The starting design is a nanobody that sits against an RNA-binding S4 domain-containing protein from the Terrabacteria group, possibly one domain of a longer chain. It makes contact through CDR2, CDR3 and part of its framework. All structures and changes in binding described here come from computation, and none has been measured.

Target sequence: MKTIPITTEFIKLQDLMKLANVVETGGEAKERIQGGEVLVNGEVCTMRGKKIRPGDDVCFAGKHYTVKYAD

Starting nanobody: EVQLVESGGGLVRAGGSLRLSCAASLRSPNLRIVAMGWFRQDPGKEREFVAAISWSSGKTSYPDSVKGRFTISKDNARNAVYLQMNNLKPEDTAVYYCAVYAEDRRLLIITRYWGQGTQVTVSS

The predicted pose of the binder on its target:
């Protein structure tokens, strides 16, 4: 489990993947997400703009990511 | 370590129906199914998400292009997933792939496994 701090109410799934360094570009994030490689809360998610908040679980390449509010 | 057996494809006229089936065999006690789904691909195009079902909750997801026409269902006892395709249109013509998302519970790694694909052809 890796926890990524955010300063906003939510982060879009594609931006989370870039922030977590699991992809290098938005085009790569698009390809991975639309290819069904990402699960959000145990569900396959193909929406690049899915809003991710504290409490959500994102799974990619077998690893789990979550977010927390920074302070 | 995972075998997928697909069936149910074929040729059908527009407005018709087909039911696809897929069963997964998991050879290791460390593997568990997290989700199963269906994707499709036309020659020369990217593989397109069609439907998914969460293995524990049963929650389903569909893109707008098939919502209301396609229904995914599961049978946990058989490790099987089904796709009921109604009111088929020529644009639904594609190779349909079953996918299983299996987690290795020791390694916490989720791997996506694909079937061989089954052809669906919808004639006008």
């Amino acid at each position: 489990m890796k926890t990524i701090p955010i300063t906003t109410e939510f982060i879009k799934l594609q931006d989370l993947m870039k922030l977590a360094n699991v992809v290098e570009t938005g085009g790569e994030a698009k390809e991975r997400i639309q290819g069904g490689e990402v699960l959000v809360n145990g569900e396959v998610c193909t929406m690049r703009g899915k809003k991710i908040r504290p409490g959500d679980d994102v799974c990619f390449a077998g690893k789990h990511y979550t977010v927390k509010y920074a302070d | 370590e995972v075998q997928l057996v697909e069936s149910g494809g074929g040729l059908v006229r527009a407005g018709g129906s087909l039911r696809l089936s897929c069963a997964a065999s998991l050879r290791s006690p460390n593997l568990r199914i997290v989700a199963m789904g269906w994707f499709r691909q036309d020659p020369g195009k990217e593989r397109e998400f069609v439907a998914a079902i969460s293995w524990s909750s049963g929650k389903t997801s569909y893109p707008d292009s098939v919502k209301g026409r396609f229904t995914i269902s599961k049978d946990n006892a058989r490790n099987a997933v089904y796709l009921q395709m109604n009111n088929l249109k020529p644009e639904d013509t594609a190779v349909y792939y079953c996918a299983v998302y299996a987690e290795d519970r020791r390694l916490l790694i989720i791997t996506r496994y694909w079937g061989q694909g089954t052809q669906v052809t919808v004639s006008s």

Residues are numbered sequentially along each chain, not by an antibody scheme. In CDR3, the binder's Y101 hydrogen-bonds to the backbone of target G36 and lies against target L39 and V44. Further along that loop, I109 meets target G62, I110 meets target C59, and R112 reaches target G35 to E37. In CDR2, A52 rests on target V44 and K59 forms a salt bridge with target E43. Framework F39 covers target G36, and F49 covers target V44 and T46. Every edit below is to the binder and is made on the best design so far.

The first design, I110A/R112Y, changes two CDR3 residues. I110 rests on target C59, while R112 hydrogen-bonds to the backbone of target G35 and G36 and touches E37. By the model, this design is less likely to bind, and it has no reliable placement. Lost nonpolar bulk at 110 could be responsible, but the two edits cannot be separated.

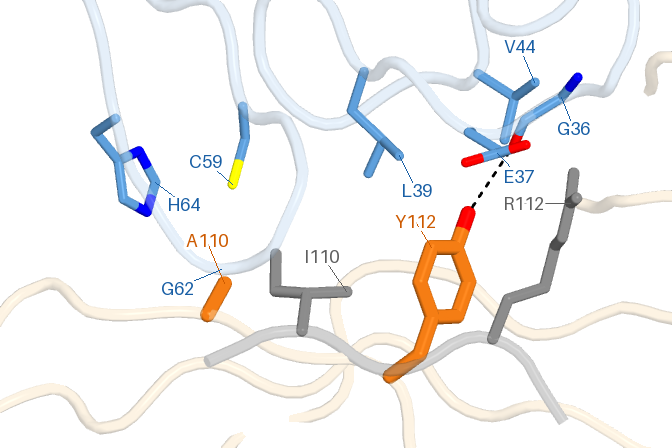
I110A/R112Y near target G36, E37, C59 and G62, with old side chains gray, new ones orange and target residues blue. Here and below, any dashes link polar atoms that lie close in one sampled model; the description keeps to bonds found in a majority of the models.

K59S shortens the CDR2 lysine that pairs with target E43. Predicted binding stays about the same, so the starting design remains the best so far. The serine hydrogen-bonds to E43, binder S54 also touches it, and binder S61 bonds to target T46, while I109 leaves target G62. The new contacts may make up for the salt bridge.

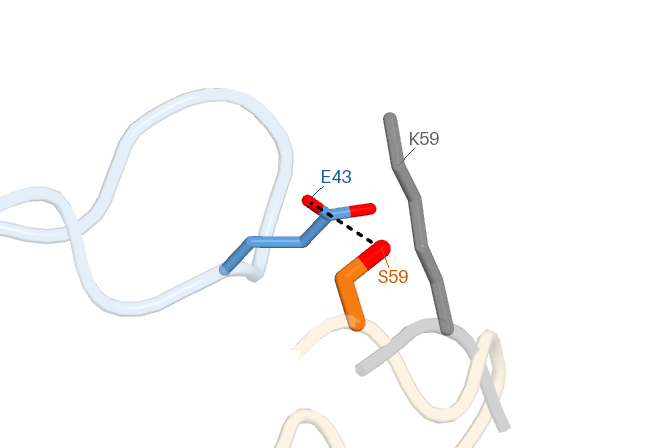
K59S beside target E43.

Y101T/L108I replaces the tyrosine lying across target G36, L39 and V44, along with a CDR3 leucine that only grazes target G62. The model finds this pair less likely to bind and cannot place it with confidence. Threonine is probably too short to span the tyrosine's patch, though L108I may contribute.

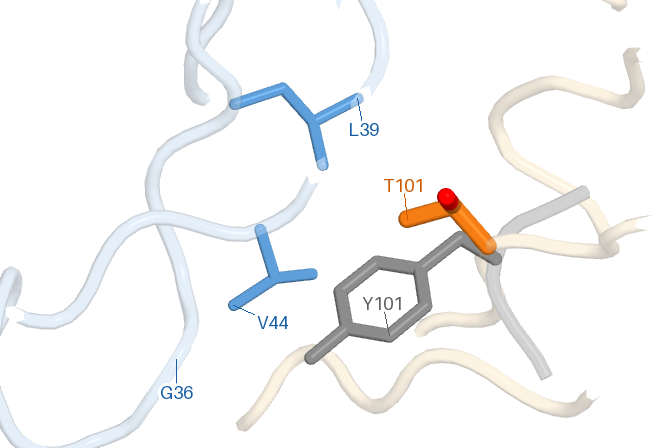
Y101T with target G36, L39 and V44.

I109L moves the branch point of the CDR3 side chain resting on target G62. The design is about as likely to bind, by the model, and is not carried forward. Its pose is uncertain, so the contacts cannot show whether leucine does the same job.

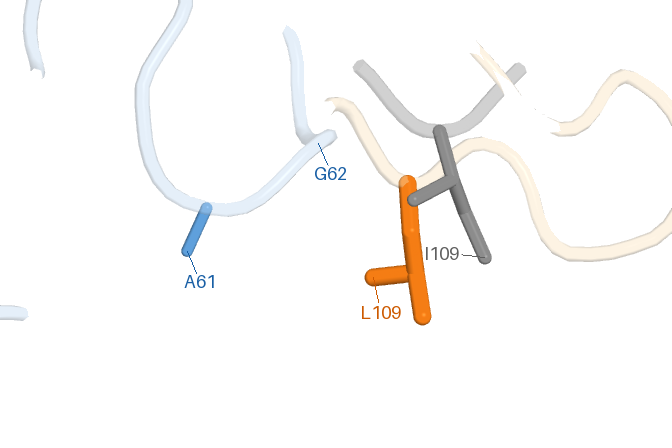
I109L next to target A61 and G62.

R112L removes the arginine's charge and its means of hydrogen-bonding to target G35 and G36. The prediction hardly moves, and the edit is not kept. Leucine has no lasting contact with the target, and binder F49 takes over from F39 against target G36. The arginine's hydrogen bonds therefore seem dispensable.

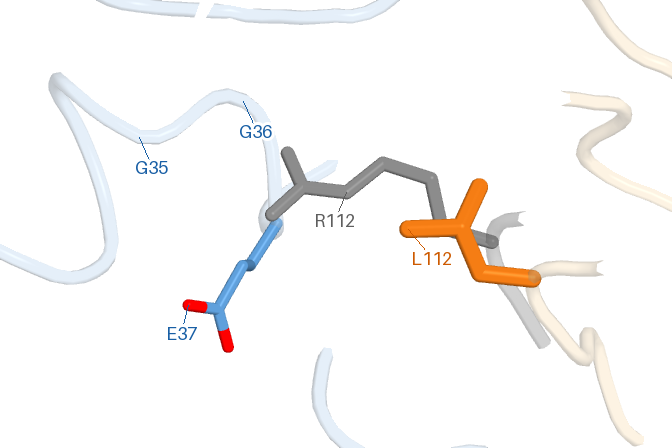
R112L alongside target G35, G36 and E37.

R112D reverses the charge of the same arginine, next to target G35, G36 and E37. This time the model rates binding as less likely and settles on no clear pose. Since a neutral leucine is tolerated, the likely trouble is an acid placed near target E37 and the neighboring backbone carbonyls.

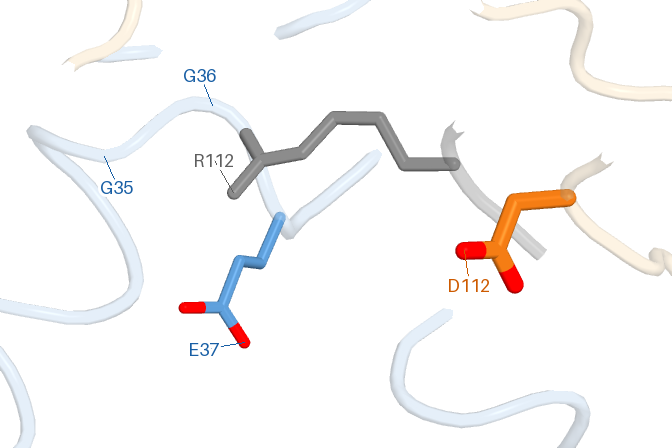
R112D with target G35, G36 and E37.

Y101M puts a flexible, nonpolar chain in place of the ring that covers target L39 and V44 and bonds to G36. The design is less likely to bind, by the model, with no dependable pose. Methionine offers neither a flat ring nor a hydroxyl, which suggests that hydrophobicity alone is not enough here.

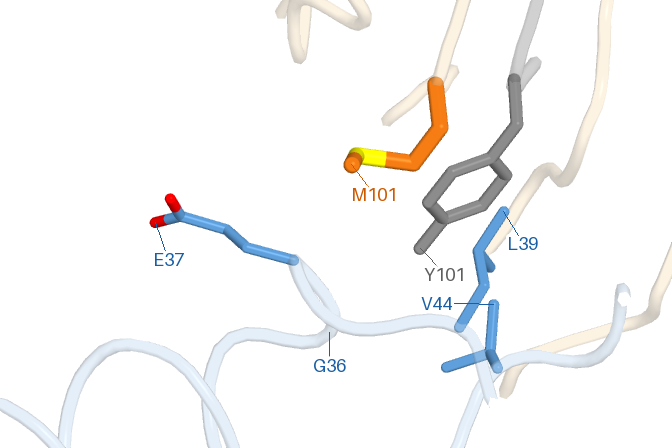
Y101M facing target G36, E37, L39 and V44.

S54L/I110V enlarges a CDR2 serine that brushes target G42 and E43, and trims the isoleucine on target C59. The predicted chance of binding falls, and the placement becomes uncertain. Leucine may crowd an acidic spot, or valine may fall short of C59.

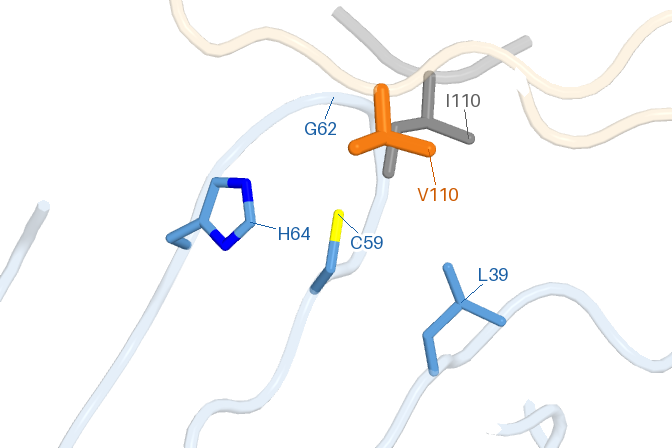
I110V near target L39, C59, G62 and H64.

S61F/Y101K combines a ring in place of the CDR2 serine at the edge of target V44 with a lysine in place of the tyrosine on target G36, L39 and V44. Binding is less likely, by the model, and no trustworthy pose emerges. A charge would plausibly be costly on that nonpolar patch, but the effect of S61F is unknown.

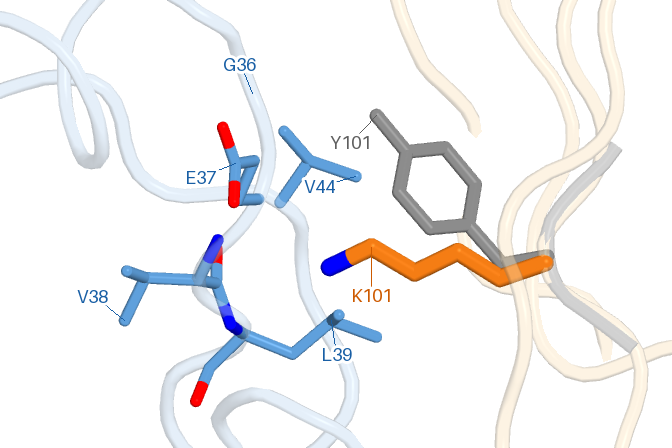
Y101K, laid onto the earlier design's pose, with target G36, L39 and V44.

Y101I tries a branched aliphatic side chain where the tyrosine meets target G36, L39 and V44. The model judges it less likely to bind and leaves its position unresolved. Like methionine, isoleucine fails on its own, pointing to a need for the ring, the hydroxyl or both.

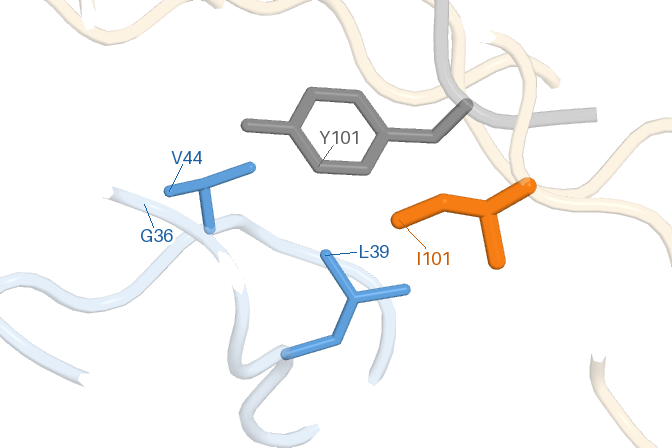
Y101I beside target G36, L39 and V44.

L108N/I109E makes two CDR3 residues polar: the leucine that skims target G62 and the isoleucine that rests on it. This design is more likely to bind, by the model, and becomes the best design so far. N108 makes a backbone hydrogen bond to target H64, and E109 keeps the contact with G62. Polar side chains may suit this edge of the interface and let the loop settle closer, though neither edit can be credited alone.

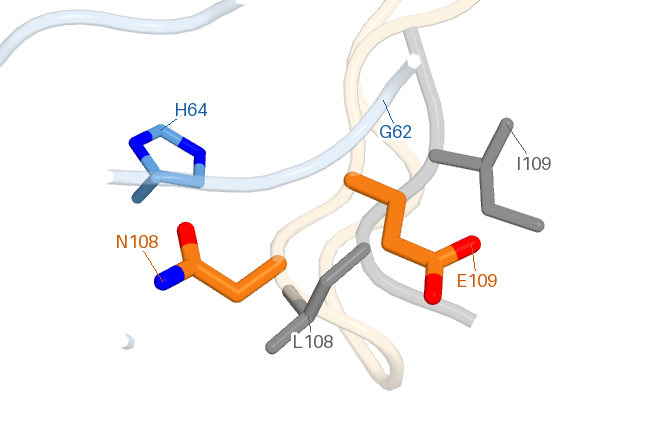
L108N/I109E with target G62 and H64.

On that new background, A52N/I110V alters the CDR2 alanine against target V44 and the isoleucine that now touches both target L39 and C59. The model makes binding less likely and gives no firm pose. Asparagine may be too large and polar for V44, and valine may leave a gap, but valine has appeared only in pairs.

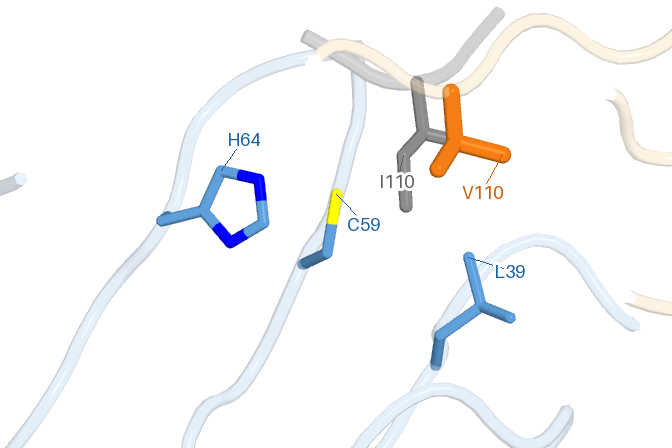
I110V close to target L39, C59 and H64.

S57R/T111Y lengthens a CDR2 serine that hydrogen-bonds to target E43 and a CDR3 threonine with no persistent target contact. Binding becomes more likely, by the model, and both edits are carried forward. R57 forms a salt bridge with E43 as binder K59 loses its own, and Y111 lies against target G62. Binder R112 also loses its bond to target G35. With one salt bridge traded for another, the gain may come from a ring covering the exposed backbone at a glycine, but the pairing leaves that open.

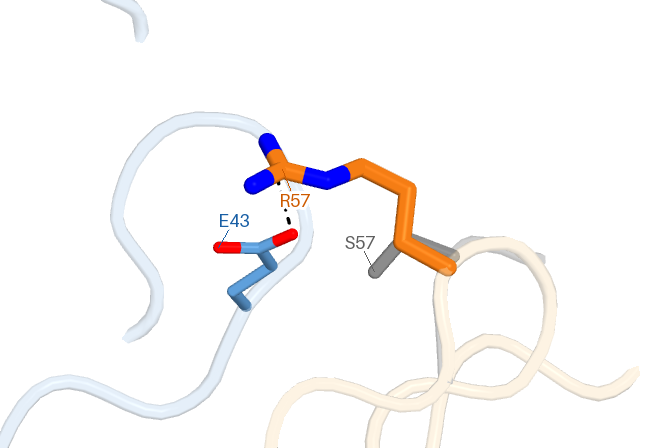
S57R next to target E43.

R112P replaces an arginine that by now only brushes target G35, G36 and E37. The model finds the result more likely to bind, making it the best design so far. Proline has no stable target contact of its own. Binder F39 moves onto target G35 and G36, F49 leaves them and V44, and K59 regains its salt bridge with target E43. The benefit is probably indirect, perhaps from stiffening the base of CDR3.

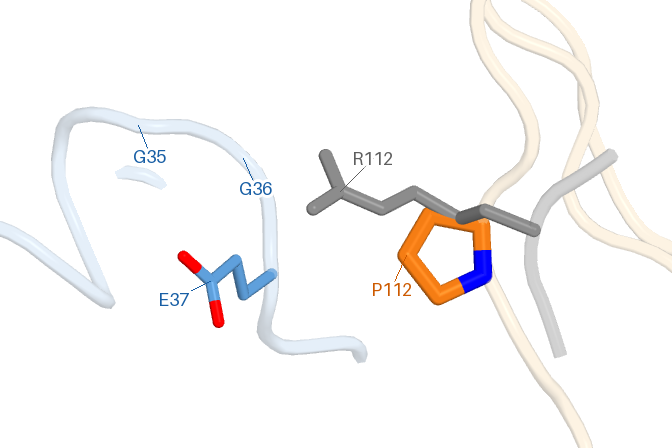
R112P near target G35, G36 and E37.

V34P/Y111L changes the CDR1 valine against target G42 and the tyrosine covering target A61 and G62. This design is far less likely to bind, by the model. L111 still covers both residues, while P34 only skims G42. Such small contact changes do not explain so large a drop, though proline might distort CDR1.

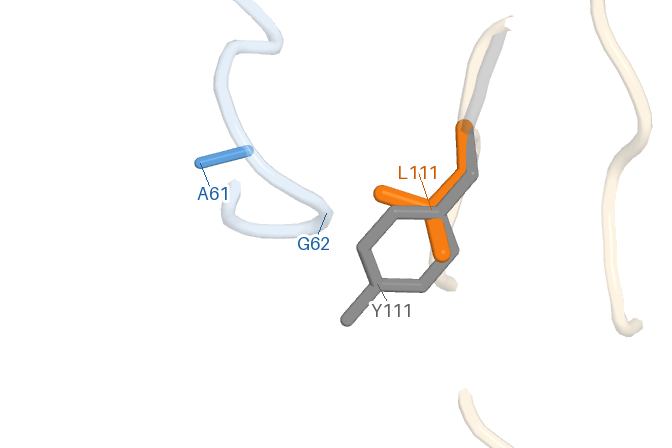
Y111L with target A61 and G62.

V34Q/E109H changes the same valine on target G42, together with the glutamate on target G62. The predicted likelihood of binding drops sharply. H109 keeps its contact, whereas Q34 is left with a faint touch on G42. Both designs that replace V34 loosen that contact and fare badly, which hints that a compact, branched residue matters there, although each carries a second edit.

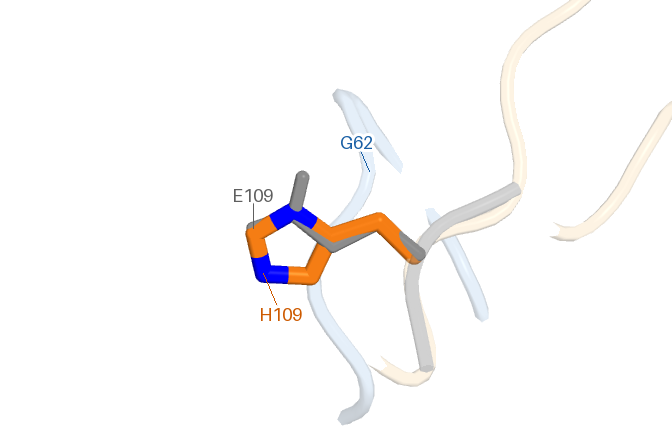
E109H beside target G62.

Y101G/I110Y strips away the side chain on target G36, L39 and V44, and enlarges I110. That isoleucine now lies against target C59 and H64, with its backbone hydrogen-bonded to that of target G62. By the model, binding is much less likely, and the pose is unreliable. Glycine presumably leaves a hole, and tyrosine may crowd the neighboring site.

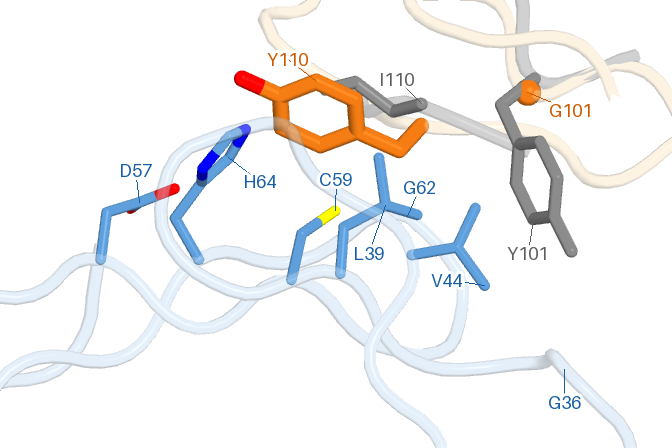
Y101G/I110Y, laid onto the earlier design's pose, with target G36, L39, V44, C59, G62 and H64.

I110E puts an acid in place of the isoleucine nestled against target C59 and H64. The model considers this single edit far less likely to bind and finds no convincing placement. Burying a carboxylate is probably costly, and together with the earlier variants this suggests a site that needs nonpolar bulk of a particular size.

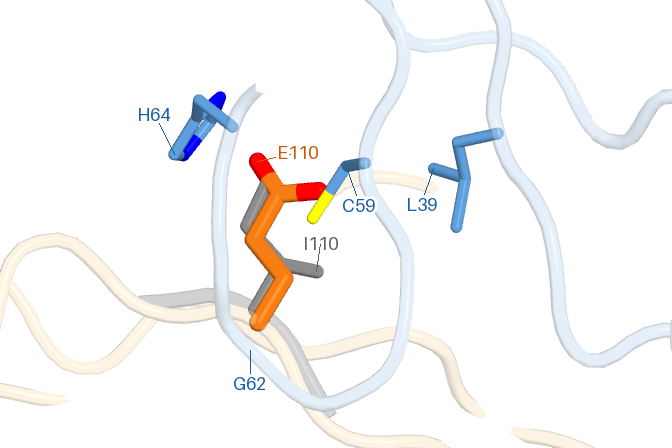
I110E, laid onto the earlier design's pose, among target L39, C59, G62 and H64.

K59T/Y111F shortens the lysine paired with target E43 and removes the hydroxyl from the ring on target A61 and G62. The design is about as likely to bind, by the model, and is not kept. T59 touches E43 without a salt bridge, and F111 covers the same residues as tyrosine. Neither the charge nor the hydroxyl appears essential.

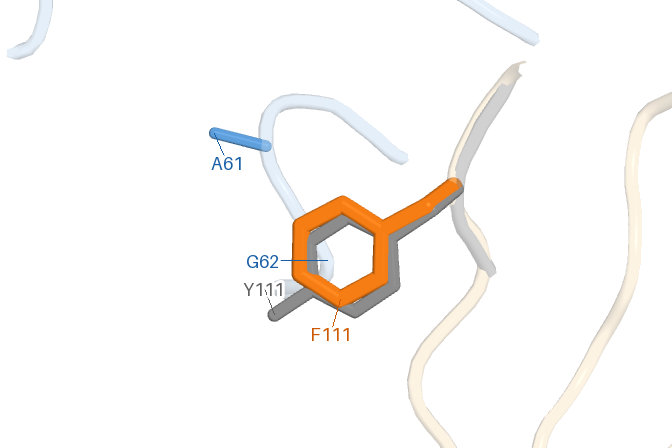
Y111F against target A61 and G62.

The best design overall carries S57R/L108N/I109E/T111Y/R112P. By the model it is far more likely to bind than the start, although the predicted interface is only moderately certain.

Final nanobody: EVQLVESGGGLVRAGGSLRLSCAASLRSPNLRIVAMGWFRQDPGKEREFVAAISWSRGKTSYPDSVKGRFTISKDNARNAVYLQMNNLKPEDTAVYYCAVYAEDRRLNEIYPYWGQGTQVTVSS

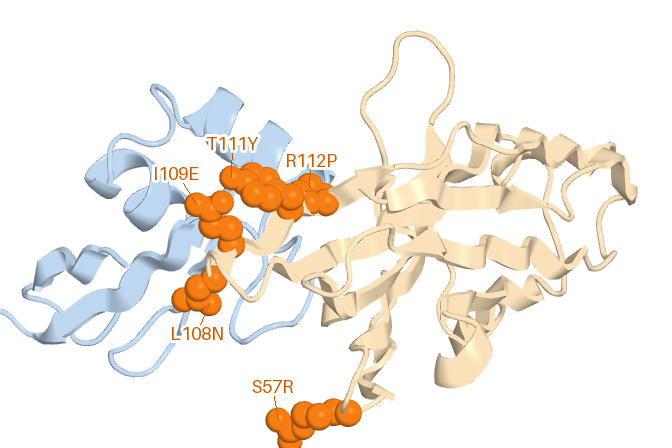
The final complex, with the target pale blue, the binder pale orange and the side chains that differ from the start as orange spheres.

The predictions favor a binder that covers this target's nonpolar patches and bonds to its exposed backbone. Binder position 101 wants tyrosine, spanning target L39 and V44 and hydrogen-bonding to G36. Position 110 favors isoleucine against target C59 and H64, with its backbone paired to G62. Around it, the polar pair N108 and E109 does well, as does an aromatic ring at 111 over target A61 and G62. Proline at 112 helps without a contact of its own.

Binder V34 on target G42 and A52 on target V44 are best retained, on the weaker evidence of paired edits. Framework F39 and F49 complete the interface around target G35, G36 and T46. Target E43 accepts a basic or small polar partner at binder position 59, and R57 shows no steady contact in the final design. Binder E46 sits near the like charge of target E31, an untested point of possible repulsion. The predictions argue most clearly against replacing Y101, placing an acid at 110 or 112, and, less directly, changing the size of I110.